# Editing a nanobody against a FecR domain protein

The target is a FecR protein domain-containing protein: MSGFSRAGCCALAWSLLLIGSATAQPATDVGCTASPSAAGTQVWRCDNGITIVAENGARFELKDVNRDGHIDTVELSGKALLVEVPRKPGGNPFKVLTPQAIAAVRGTKWAVDVAETKTSVFVANGRVGVTRRVARGRGAVLGPGEGVDVEASGPLTVKTWGQPRVDALMARLGQ

The starting nanobody binder, numbered sequentially like the target: EVQLVESGGGLVQAGGSLRLSCVASGITISGRLMAWYRQPPGNERDWVATIIDDVTNYADSVKGRFTVSRDNAKNTLYLQMNSLEPEDTATYYCWDFYEDIWGQGTLVTVSS

All structures and binding outcomes here are computational predictions, not measurements.

## CDR3 and CDR1

What happens when the binder's CDR3 receives p.Tyr98Met, p.Glu99Phe and p.Asp100Trp? The variant greatly underperforms the starting design in silico, with no reliable binding arrangement. Originally, Tyr98 hydrogen-bonds to the backbone of target Lys88, Glu99 forms a salt bridge with target Arg87, and Asp100 rests against target Arg127. Hydrophobic replacements, which remove two negative charges, probably suit this basic surface poorly.

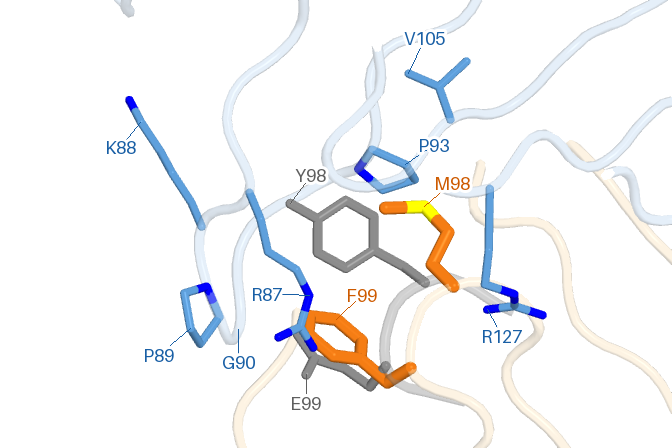
Edits p.Tyr98Met and p.Glu99Phe are overlaid on the earlier pose near target Arg87, Lys88 and Pro93, with old side chains gray, new ones orange and target residues blue. These views use one predicted model apiece and draw its polar contacts as dashes; only those that persist from model to model count as bonds in the text.

How do p.Ile29Leu, p.Ser30Arg and p.Met34Leu in CDR1 fare? They are predicted to be advantageous and are carried forward. None of these positions had a steady target contact, and Arg30 now only grazes target Asn66 and Pro93. Binder Ile27 and Gly31 even lose their contacts with target Gly90 and Lys95, so the interface does not explain the gain.

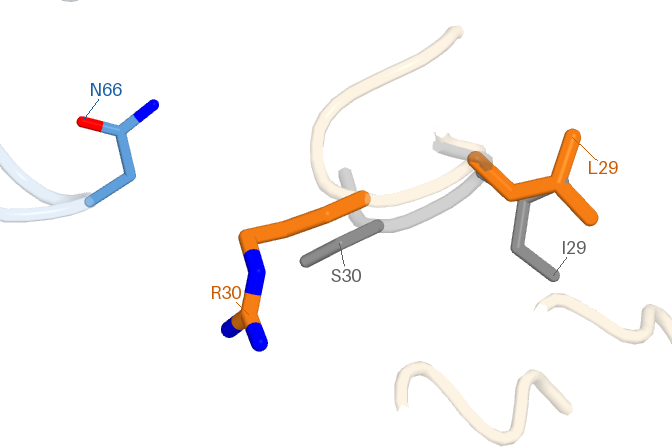
Edits p.Ser30Arg and p.Ile29Leu are shown with target Asn66.

What follows from p.Arg32Phe and p.Leu33Tyr in CDR1, with p.Thr56Val in CDR2? The trial is predicted to destabilize the complex greatly relative to the best design so far. Phe32 still lies against target Pro93 but cannot make arginine's hydrogen bond to the Gly91 backbone, a plausible cost. Tyr33 keeps target Gly129 and trades Ala104 for Val141, while binder Phe97 also loses Ala104. Position 56 stays peripheral.

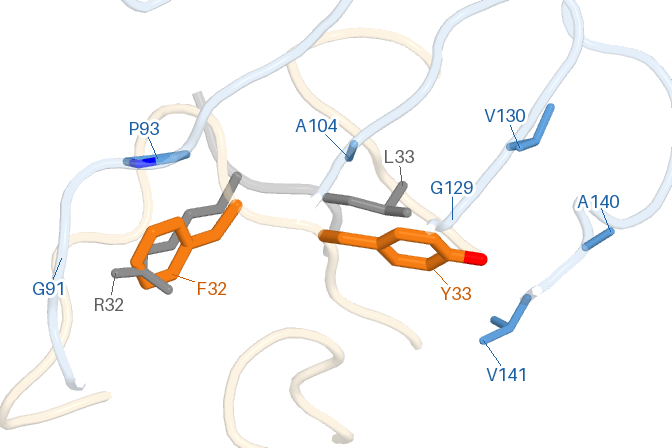
Edits p.Leu33Tyr and p.Arg32Phe are shown with target Gly91, Pro93, Ala104, Gly129 and Val141.

## CDR2 and neighbouring loops

What is the effect of p.Ile52Arg in CDR2, with p.Glu99Asp and p.Asp100Asn in CDR3? This is a much poorer predicted binder, with no dependable pose. Ile52 had nestled against target Lys95 and Ile102, where a long, positive side chain may be both crowded and repelled. The CDR3 edits also shorten the partner of target Arg87 and remove a negative charge near target Arg127.

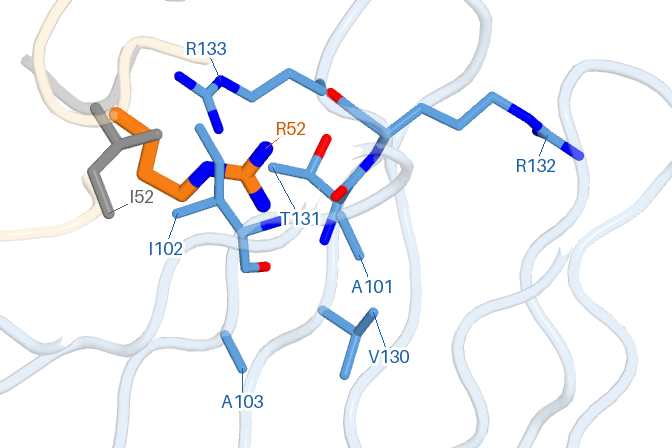
Edit p.Ile52Arg is overlaid on the earlier pose near target Ile102, Thr131 and Arg133.

How does the binder respond to p.Arg30Leu and p.Arg32Lys in CDR1, plus p.Asn57Ile in CDR2? The combination is predicted to be severely damaging and cannot be placed confidently. Asn57 had hydrogen-bonded to target Thr131 and the Arg136 backbone, which isoleucine's side chain cannot do. Lysine keeps the charge at 32 but may not reproduce the bond to target Gly91. Arg30 had little contact to lose.

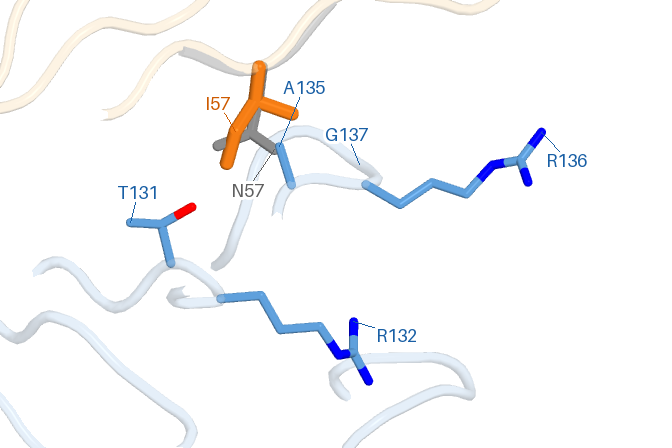
Edit p.Asn57Ile is overlaid on the earlier pose near target Thr131, Ala135 and Arg136.

## Around the target's strands

What does p.Tyr98Asn do alone in CDR3? It outperforms the best design so far in silico and is kept. Tyrosine had bonded to the backbone of target Lys88 and leaned on Arg106, whereas asparagine bonds to the backbone of target Val105. Binder Phe97 shifts its backbone hydrogen bond from target Arg127 to Arg106, and Asp100 shifts its packing likewise. The smaller polar residue may let CDR3 settle along this strand.

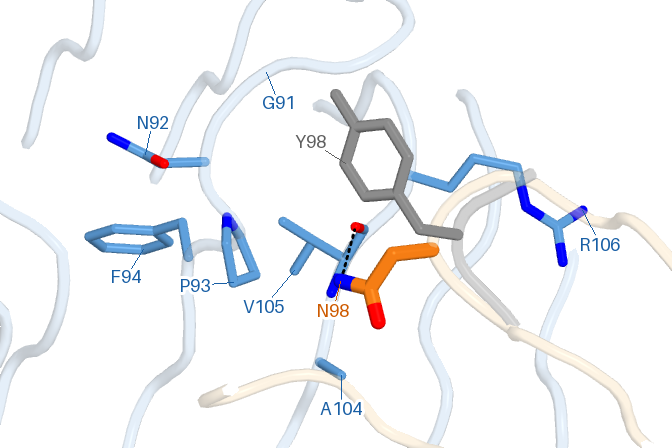
Edit p.Tyr98Asn is shown with target Pro93, Val105 and Arg106.

What comes of p.Gly26Arg and p.Gly31Glu in CDR1, with p.Ile52Val in CDR2? The result is a poorer predicted binder. Both glycines had made only glancing contact. Glu31 gains a salt bridge with target Lys95 and contacts with Val65 and Asn66, but approaches target Asp72, whose negative charge may offset those gains. Arg26 finds no steady partner, and Val52 keeps target Ile102 but loses Lys95.

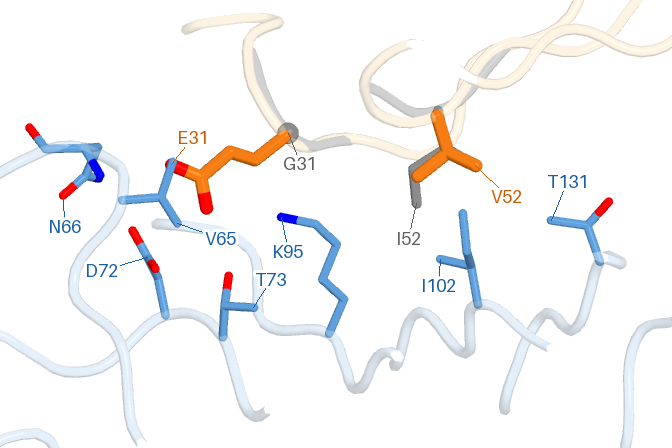
Edits p.Gly31Glu and p.Ile52Val are shown with target Val65, Asn66, Asp72, Lys95 and Ile102.

How does p.Asn98Arg in CDR3 compare? It is predicted to destabilize the complex greatly. Arginine gives up the bond to target Val105 and reaches into a target loop, hydrogen-bonding to the backbones of Lys88, Gly91 and Asn92. These added contacts do not explain the decline, though a positive charge near target Lys88 and Arg106 may be costly.

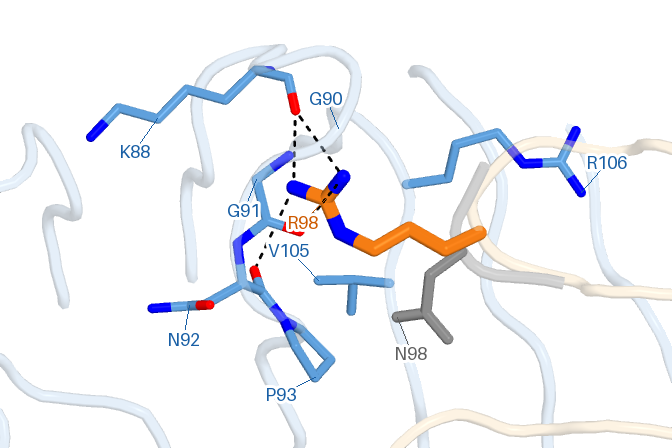
Edit p.Asn98Arg is shown with target Lys88, Gly91, Asn92, Val105 and Arg106.

What about p.Leu33Tyr, p.Ile52Val and p.Glu99Asp, one in each CDR? Together they are predicted to stabilize the complex, and they become part of the best design so far. Tyr33 keeps leucine's contacts with target Ala104 and Gly129, extends to Val130 and Thr131, and hydrogen-bonds to the Val130 backbone. Val52 preserves packing with target Lys95 and Ile102, and Asp99 stays with target Pro89 and Gly90, although binder Asn98 loses its Val105 bond.

Tyrosine's added reach may help, but no edit is isolated. All three appeared earlier in losing trials, so a losing combination need not rule out its members.

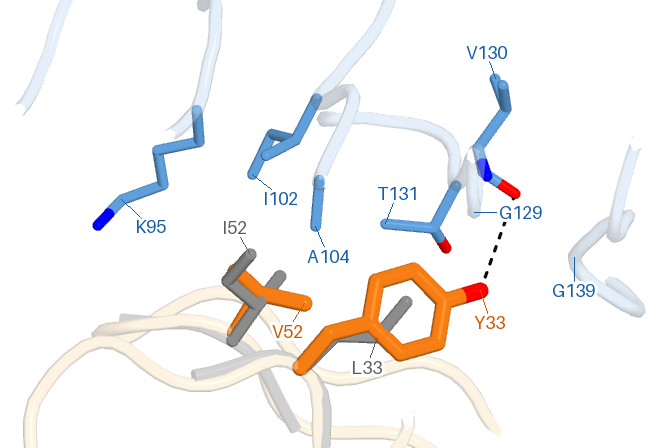
Edits p.Leu33Tyr and p.Ile52Val are shown with target Lys95, Ile102, Ala104, Val130 and Thr131.

## CDR3 and the flanking contacts

What results from p.Arg32Lys in CDR1, p.Val52Ala in CDR2 and p.Trp95Ser at the base of CDR3? The variant underperforms badly in silico, and its placement is uncertain. Lysine again puts the bond to target Gly91 at risk, and alanine may leave a gap beside target Ile102. Trp95 only brushed target Arg106 and Val141, but its ring may support the binder's own structure.

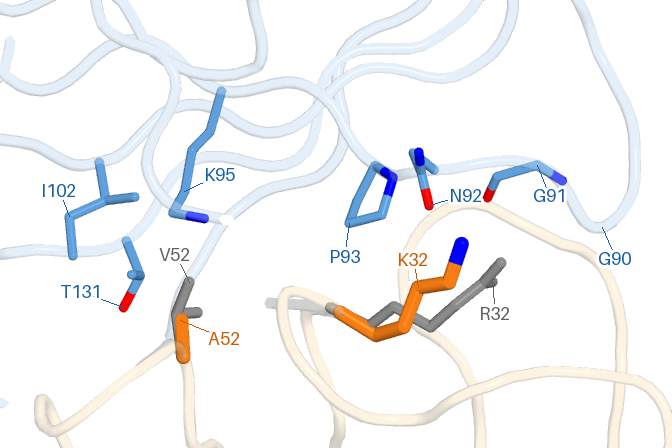
Edits p.Arg32Lys and p.Val52Ala are overlaid on the earlier pose near target Gly91, Pro93, Lys95 and Ile102.

How do p.Asn57Gly in CDR2 and p.Phe97Ser and p.Asn98Lys in CDR3 perform? They are predicted to be highly damaging, leaving no trustworthy pose. Phe97 had covered target Ala104 to Arg106, Arg127 to Gly129, and Val141, a surface too broad for serine. Glycine lacks the side chain with which Asn57 engaged target Thr131 and the Arg132 backbone, and lysine adds charge to a basic region. Any of these could contribute.

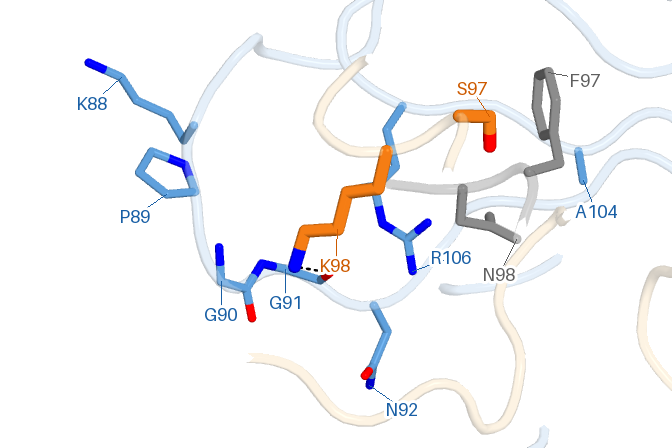
Edits p.Phe97Ser and p.Asn98Lys are shown with target Lys88, Gly91, Ala104 and Arg106.

What does p.Asn98Arg do now that the binder carries Tyr33, Val52 and Asp99? It again gives a much poorer predicted binder. Asn98 touched the target only lightly, while arginine bonds to the same loop backbones as before. Binder Tyr33 loses its hold on target Val130, and Asp99 its packing on Pro89, suggesting that arginine disturbs the wider fit.

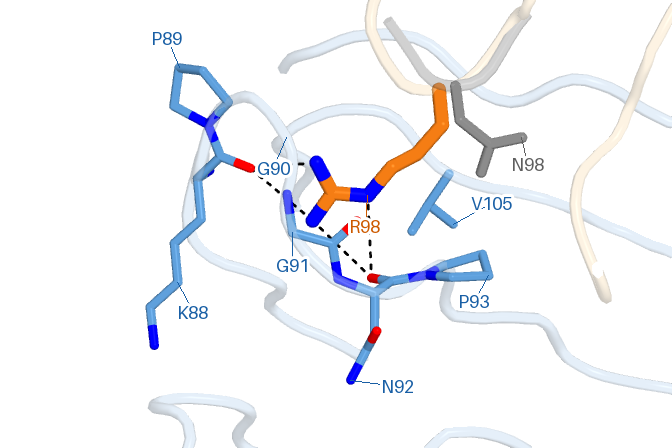
Edit p.Asn98Arg is shown with target Lys88, Pro89, Gly91 and Asn92.

What happens with p.Thr56Ser in CDR2 and p.Asn98Ser and p.Asp100Asn in CDR3? These modest chemical changes are predicted to destabilize the complex greatly. Both serines make only faint contact. Asn100 still rests on target Arg106 but, being neutral, loses aspartate's salt bridge, which may be a major cost. Binder Tyr33 and Asn57 also lose their bonds to the backbones of target Val130 and Arg132.

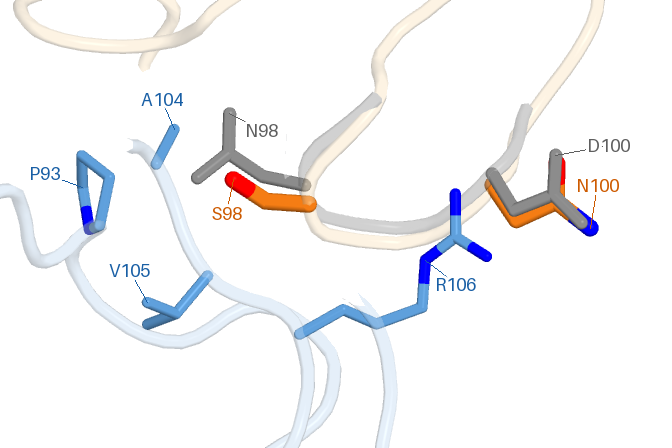
Edits p.Asn98Ser and p.Asp100Asn are shown with target Pro93, Val105 and Arg106.

What is the outcome of p.Phe97Ile alone in CDR3? It is predicted to be severely damaging, and no convincing pose emerges. Phenylalanine had spanned the target strands carrying Ala104 and Gly129. Isoleucine is also hydrophobic, so the site seems to need the size and flatness of a ring, consistent with the earlier serine trial.

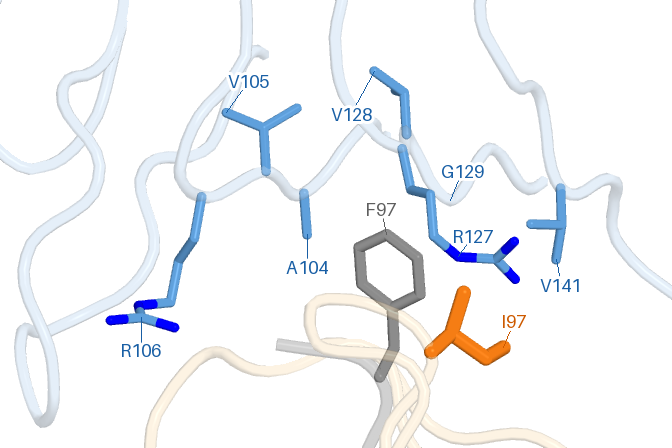
Edit p.Phe97Ile is shown with target Ala104, Arg106, Arg127, Gly129 and Val141.

How do p.Arg30Tyr and p.Arg32Ser in CDR1 fare with p.Asn98Val in CDR3? The variant greatly underperforms in silico. Tyr30 remains marginal, and Val98 gains packing against target Ala104 to Arg106. Ser32 hydrogen-bonds to target Arg106 but gives up Gly91 and Pro93. Binder Gly31, Val55 and Asn57 lose contacts with target Lys95, Arg133 and Arg132 respectively, which may outweigh the gains around Arg106.

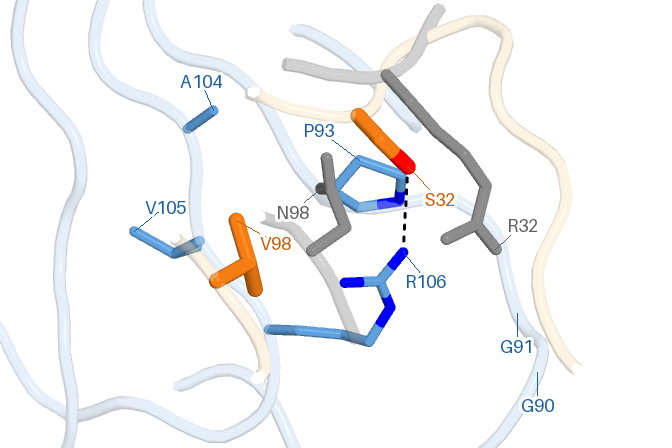
Edits p.Asn98Val and p.Arg32Ser are shown with target Gly91, Pro93, Ala104 and Arg106.

## What the target wants

The best design overall carries p.Ile29Leu, p.Ser30Arg, p.Leu33Tyr, p.Met34Leu, p.Ile52Val, p.Tyr98Asn and p.Glu99Asp. It is a far better predicted binder than the starting design, with a confidently modelled interface.

Its sequence is: EVQLVESGGGLVQAGGSLRLSCVASGITLRGRYLAWYRQPPGNERDWVATIVDDVTNYADSVKGRFTVSRDNAKNTLYLQMNSLEPEDTATYYCWDFNDDIWGQGTLVTVSS

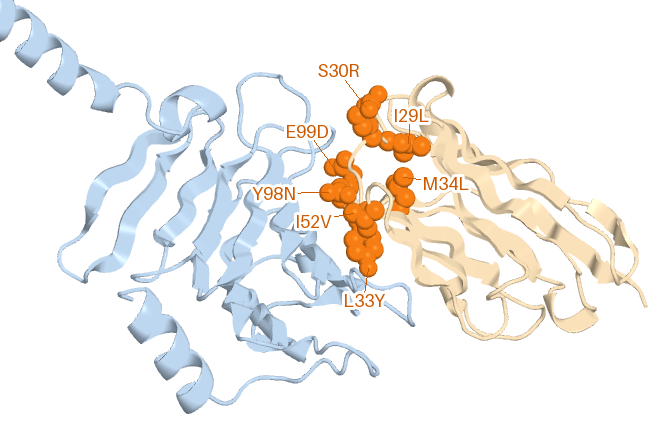
The final complex shows the target in pale blue, the binder in pale orange and side chains changed from the start as orange spheres.

The predictions favor two aromatic binder residues on the target's strands: Phe97 across Ala104 to Arg106 and Arg127 to Gly129, and Tyr33 reaching Val130. They also favor a branched hydrophobic residue at binder position 52 against target Ile102, and a small, neutral asparagine at 98.

Around this core, the favored binder keeps Asp53 and Asp100 paired with target Lys95 and Arg106, and an acidic residue at 99 beside target Pro89 and Gly90. Arg32 and Asn57 supply hydrogen bonds to target Gly91 and Thr131, while framework Trp47 covers target Gly137 and Arg138.

The clearest predicted edits to avoid are isoleucine at 97 and arginine at 98, each tested alone. Combined trials also argue, less directly, against replacing Arg32 or Asn57, neutralizing Asp100, adding positive charge at 52, or placing an acid at 31 near target Asp72.